# Designing a minibinder against a thioredoxin family protein

The target was a thioredoxin family protein from Candidatus Coproplasma. Its site comprised two helical regions and a short strand leading into a loop. The starting binder was a helical protein of 90 residues.

Target sequence: MTDKIDDRICLVEIGGEACAGCHALMPEAREAAKKFKIPFYYFDAGEAEELVTKWQVSAVPSLYIVADGAPFASCRGYQPQEILEIWIENKLQEHSNVK

Starting binder sequence: MSSFREFFEEAKKGGNFKEAAILLLRKFKKIQKRSKRKEREEYGIVIDEEDFRDLRWEVFSSFLKRFADSKDSMSEEKLRRLFLEVFNSP

Here is the predicted structure of the unmutated complex.
Amino acid sequence: MTDKIDDRICLVEIGGEACAGCHALMPEAREAAKKFKIPFYYFDAGEAEELVTKWQVSAVPSLYIVADGAPFASCRGYQPQEILEIWIENKLQEHSNVK
Amino acid sequence: MSSFREFFEEAKKGGNFKEAAILLLRKFKKIQKRSKRKEREEYGIVIDEEDFRDLRWEVFSSFLKRFADSKDSMSEEKLRRLFLEVFNSP
């Protein structure tokens, strides 16, 4: 499961099977990730127990910006694409430290 | 360059930093209103207001820090009051 997360930057949603908010977030997050040309992955919390434990996921849906297999930013709940785009841009800039 | 960056820079040319920040917050609130209506009508969900507000503050404050010139005078405290005024009003 985690070995499919690239060494590069990616966006990961942890969601749930019977979770309407997770399904609402998924297309918004996918489009936001596409703008920055980073992969988007969706994992069901019940099928990704290792990630849920490792990242201490407390609620679904949740989003993580991941670098080298470790999250460096997260948010909870449904968020619209336009806001996610700004969030991702800001976090990528902060992660670079110089830019 | 993001469309929000272009929007903010153009607004700054037409006024000042505070006016541009207000316009940006109104744009965020318009997105919020559209999203809440869309979410109720398409997905039948209730948005958690705390999660929604917290990300908006983070996004707004970080965006303005990135694009504030050294001559811009609005403190973080003033920005937070402005944010809360816009997003806590009915």

The site's hydrophobic residues included target A20, A24, Y78, P80, I83, I86 and W87, and its polar ones included E28, R76, Q79, E82, E89 and N90. All structures and binding outcomes here were estimated by computation, and none was measured.

Every replacement was made in the binder. Each mutant was compared with the reference, the best design up to that point.

## E39D, D51N, R56K and E58R

Together, E39D, D51N, R56K and E58R had a strongly negative predicted effect and were discarded. In the reference, binder E39 hydrogen-bonded to target Y78, D51 touched target R76 and Q79, R56 lay against target P80 and I83, and E58 formed a salt bridge with target K91.

The mutant could not be placed reliably on the target, so its contacts were unknown. Reversing the charge opposite target K91 may have hurt, but no replacement could be blamed individually.

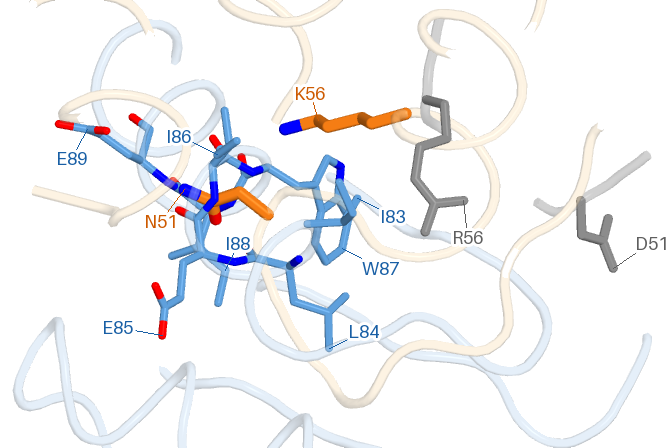
D51N and R56K are overlaid on the earlier design's pose near target I83 to E89, with old side chains gray, new ones orange and target residues blue. Only one of the repeated predictions is pictured each time, with dashes for its possible hydrogen bonds; the text counts only contacts that most of the models share.

## R34I

The R34I mutant underperformed in silico and was dropped. Binder R34, in helix 2, had formed a salt bridge with target E82, which isoleucine cannot do. Losing that charge pair was a plausible cause, although the mutant gave no trustworthy pose to inspect.

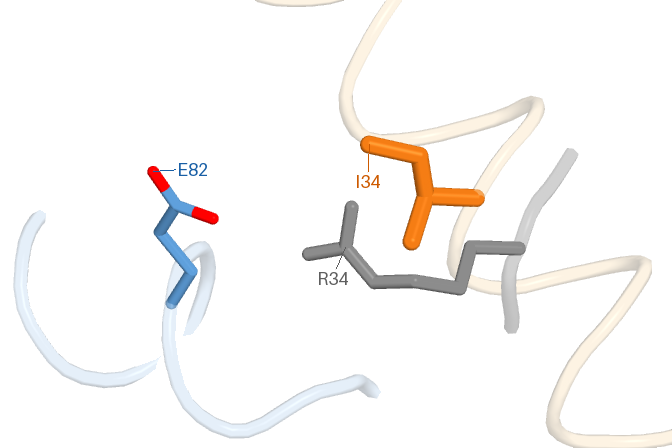
R34I is shown with target E82.

## F63T

Predicted affinity increased with F63T, and this mutant became the reference. In binder helix 3, the phenylalanine had rested on target I86, whereas threonine hydrogen-bonded to target N90. Farther away, binder Y43 gained contacts with target E28 and Y78, and binder I45 with target A24. A smaller, more polar side chain may have let the binder settle better across the site.

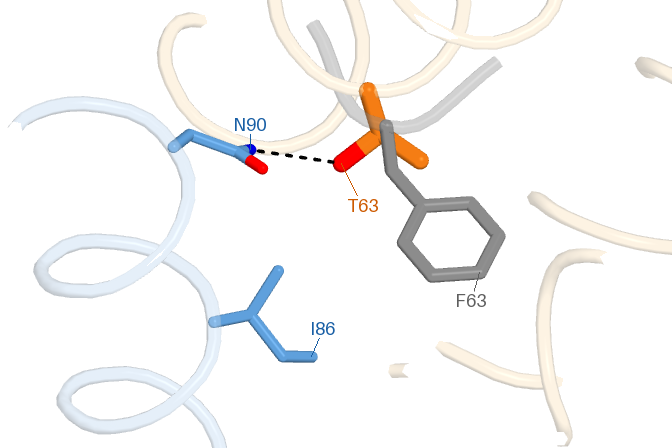
F63T is shown with target I86 and N90.

## F52M, R56F, V59T and E76D

The modelled interaction got much stronger with F52M, R56F, V59T and E76D, and all four entered the reference. In helix 3, binder F56 covered target P80 and I83, where arginine had reached only I83. Binder M52 merely grazed target Y78, Q79 and P80, while T59 kept valine's contact with target I86 but lost W87. Binder position 76, in helix 4, had no lasting contact before or after.

An aromatic ring on a hydrophobic patch offered an attractive explanation, but its contribution was not isolated.

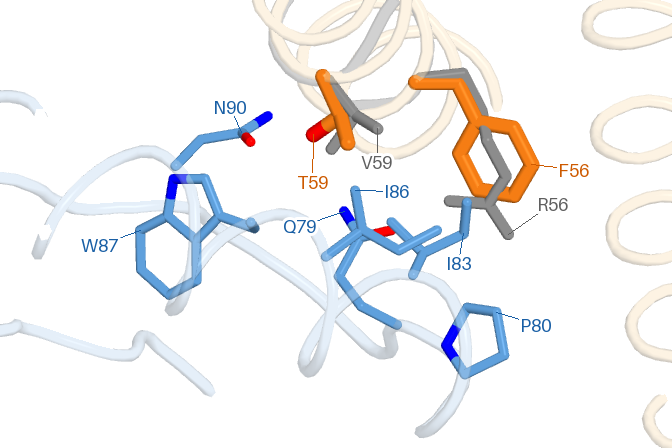
V59T and R56F are shown with target Q79, P80, I83, I86, W87 and N90.

## I45L

I45L left predicted affinity about the same and was not kept. This binder loop residue traded target A24 and Y78 for A20, while contacts with target I83 shifted elsewhere. Either aliphatic isomer seemed to suit this nonpolar spot.

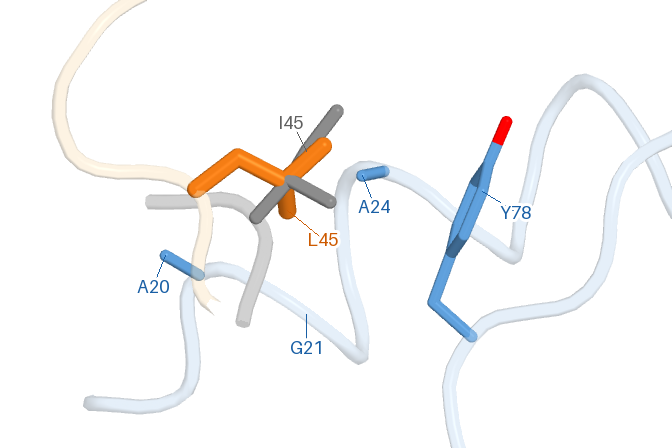
I45L is shown with target A20, G21, A24 and Y78.

## F28Y

F28Y was predicted to be harmless, though no improvement, so the reference stood. Both rings, projecting from binder helix 2, lay on target I83 and I86, and the added hydroxyl found no target partner. Binder T63 lost its hydrogen bond to target N90 without evident cost, suggesting that this bond alone did not explain the earlier gain.

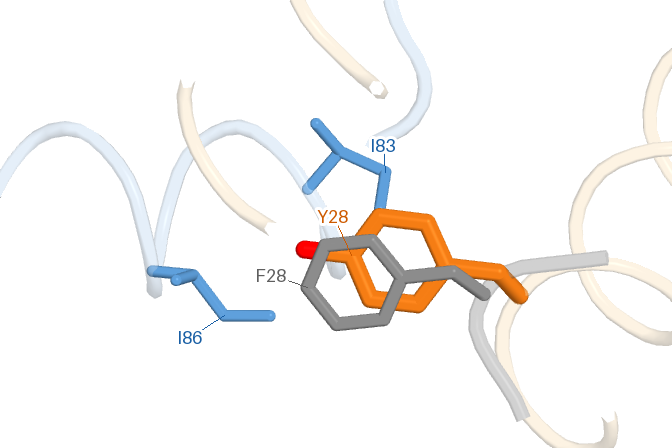
F28Y is shown with target I83 and I86.

## S62F

With S62F, the modelled interaction hardly changed, and serine was retained. The hydrogen bond from binder helix 3 to target N90 gave way to ring packing against target N90 and E94. These polar neighbors probably offered little reward for a large hydrophobic group.

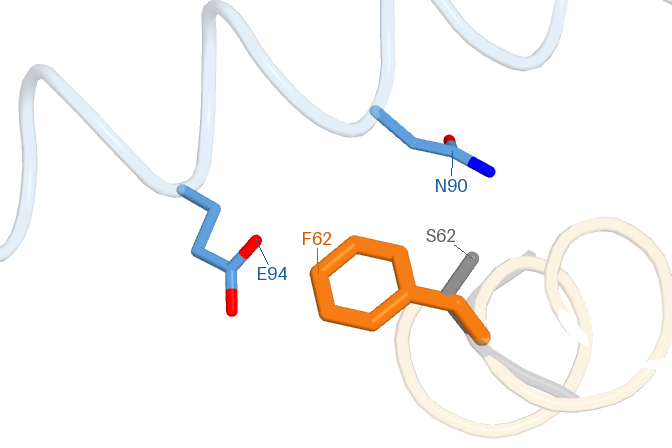
S62F is shown with target N90 and E94.

## E39M

The E39M mutant outperformed the reference in silico and took its place. By this stage, binder E39 in helix 2 had no persistent target contact. Methionine nestled against target A24 and Y78, and its flexible, nonpolar chain probably suited them better than a carboxylate in the vicinity of target E28. Elsewhere, binder R5 gained a salt bridge with target E89, and binder T59 reached target I83.

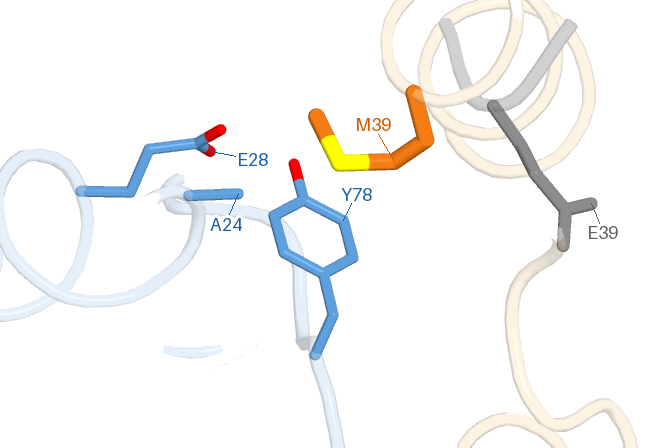
E39M is shown with target A24, E28 and Y78.

## D51A

The predicted effect of D51A was neutral, and the reference was unchanged. Alanine in helix 3 gave up the salt bridge with target R76 and the contact with G77, but still touched R76 and kept the backbone hydrogen bond to target Q79. Binder D54 paired with target R76 instead, which may have compensated.

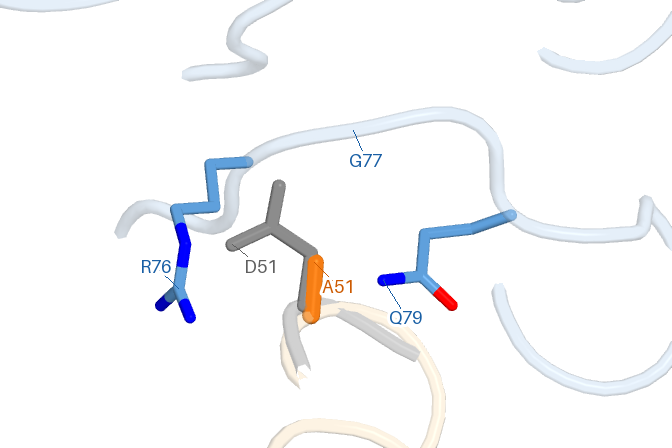
D51A is shown with target R76, G77 and Q79.

## S35L

Predicted affinity decreased sharply with S35L, which was rejected. Serine in binder helix 2 had sat against target P80, and leucine touched both P80 and Y78. However, binder M52 lost target Y78, and binder R5 lost its salt bridge with target E89. The larger side chain may have crowded a tight space and disturbed the fit, despite adding a contact.

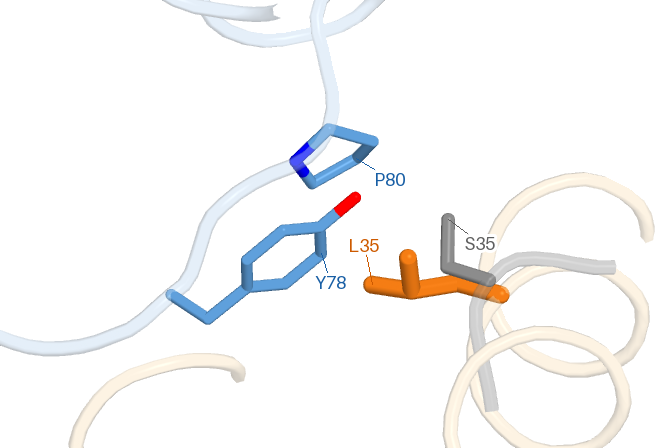
S35L is shown with target Y78 and P80.

## S2G

S2G made no real difference in silico and was left out. Neither residue, in the binder's N-terminal loop, touched the target consistently, so there was little to gain or lose.

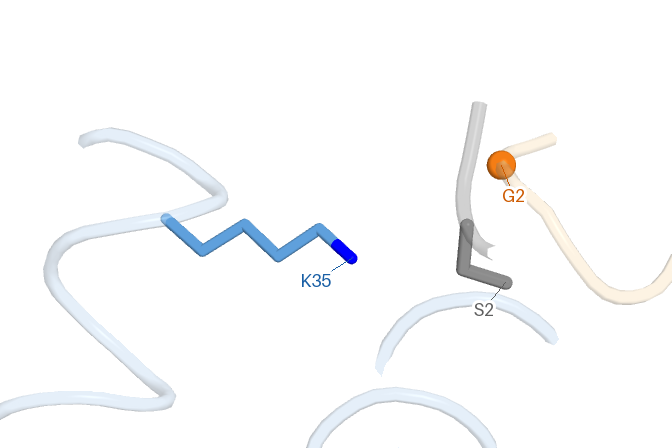
S2G is shown with target K35.

## T63Q

For T63Q, predicted affinity held level, and threonine stayed. Glutamine leaned on target I86 instead of hydrogen-bonding to N90, while binder S62 picked up a hydrogen bond to that asparagine. Both polar residues thus served where phenylalanine had done less well, perhaps because the aromatic ring fitted this edge poorly.

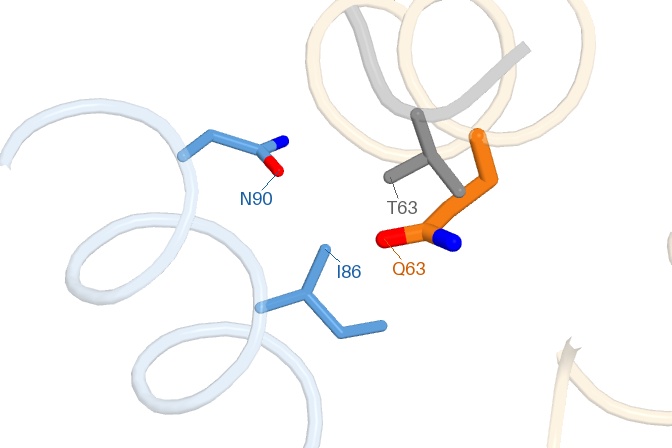
T63Q is shown with target I86 and N90.

## K27R, R34M, I47L and L55T

The combination of K27R, R34M, I47L and L55T performed much like the reference in silico and was not adopted. Binder M34 lost the salt bridge with target E82, but R27 formed one where lysine had only brushed it. Such a handover could explain why removing R34 was tolerated here, unlike in R34I.

Binder L47 kept the loop's contact with target Y78. Binder T55 lost target I83 and W87, remained against C75 and Q79, and added a hydrogen bond to Q79. Gains and losses may have cancelled.

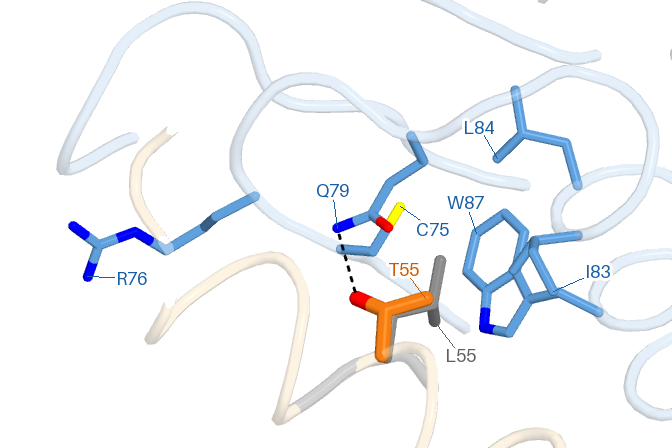
L55T is shown with target C75, R76, Q79, I83, L84 and W87.

## R34M, S35D, F56T and S62N

R34M, S35D, F56T and S62N were jointly predicted to be very harmful, and none was kept. Binder M34 again lost target E82, this time with no substitute bridge. Binder D35 still touched target P80 and hydrogen-bonded to Y78, but put a negative charge near target E28. Binder T56 no longer covered target P80 and I83, while N62 touched target N90 as serine had.

Lost charge pairing, repulsion and lost hydrophobic cover could each have contributed.

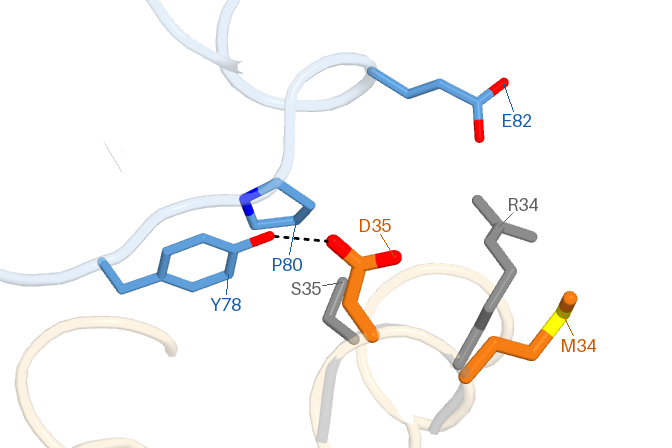
S35D and R34M are shown with target Y78, P80 and E82.

## R66N

The modelled interaction was essentially unchanged by R66N, so arginine remained. Binder R66, in helix 3, had a salt bridge with target E89 and a hydrogen bond to N90, and the shorter asparagine made no stable contact. These polar interactions apparently added little, perhaps because water competed for them.

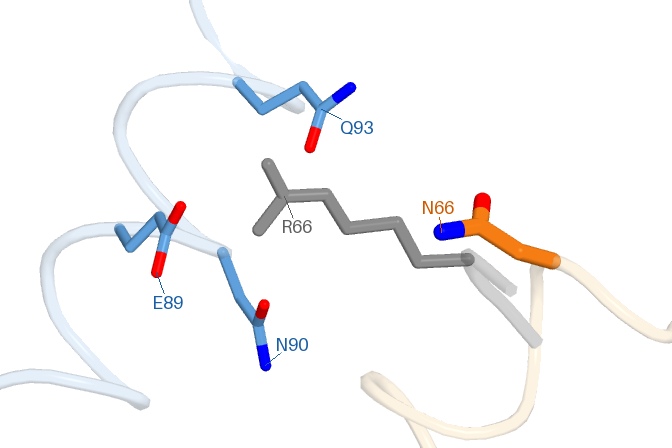
R66N is shown with target E89, N90 and Q93.

## R66Q

R66Q likewise had no appreciable predicted effect and was not carried forward. Glutamine hydrogen-bonded to target N90 and Q93 but lacked the salt bridge with E89. As with asparagine, positive charge at this binder position appeared dispensable.

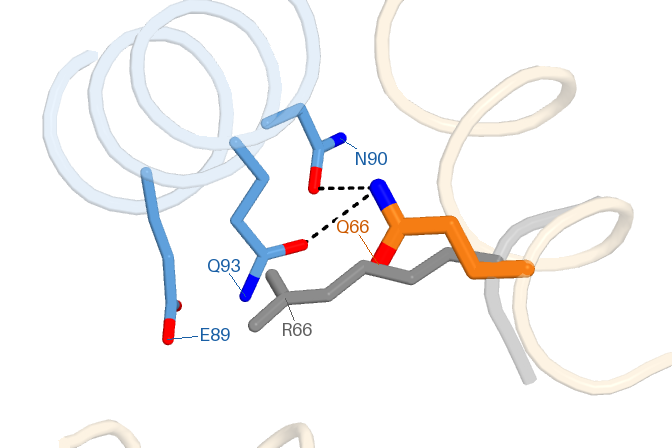
R66Q is shown with target E89, N90 and Q93.

## What this target wants from a binder

The best design was the E39M mutant, which also carried F52M, R56F, V59T, F63T and E76D. It far outperformed the start in silico and had a confidently predicted interface.

Final binder sequence: MSSFREFFEEAKKGGNFKEAAILLLRKFKKIQKRSKRKMREEYGIVIDEEDMRDLFWETFSSTLKRFADSKDSMSDEKLRRLFLEVFNSP

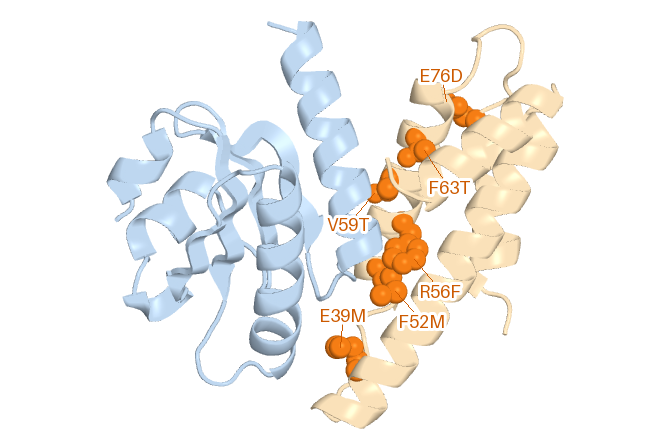
The final complex is shown with the target pale blue, the binder pale orange and the side chains that differ from the start as orange spheres.

The predictions favored hydrophobic cover over target P80, I83 and I86, supplied chiefly by binder F28, I31, L55 and F56, although F56 was never tested alone and threonine was tolerated at 55 in one combination. They also favored methionine at binder position 39 against target A24 and Y78, with aliphatic loop residues at 45 and 47.

Among the polar positions, the models preferred a positive partner for target E82, from binder position 34 or possibly 27, and threonine or glutamine over phenylalanine at 63. Binder positions 51, 62 and 66 tolerated varied side chains, and small serine fared best at 35, beside target P80.

The predictions argued against bulk at binder position 35 and against leaving target E82 unpaired. Less certainly, they discouraged acidic residues near target E28 and a positive charge facing target K91.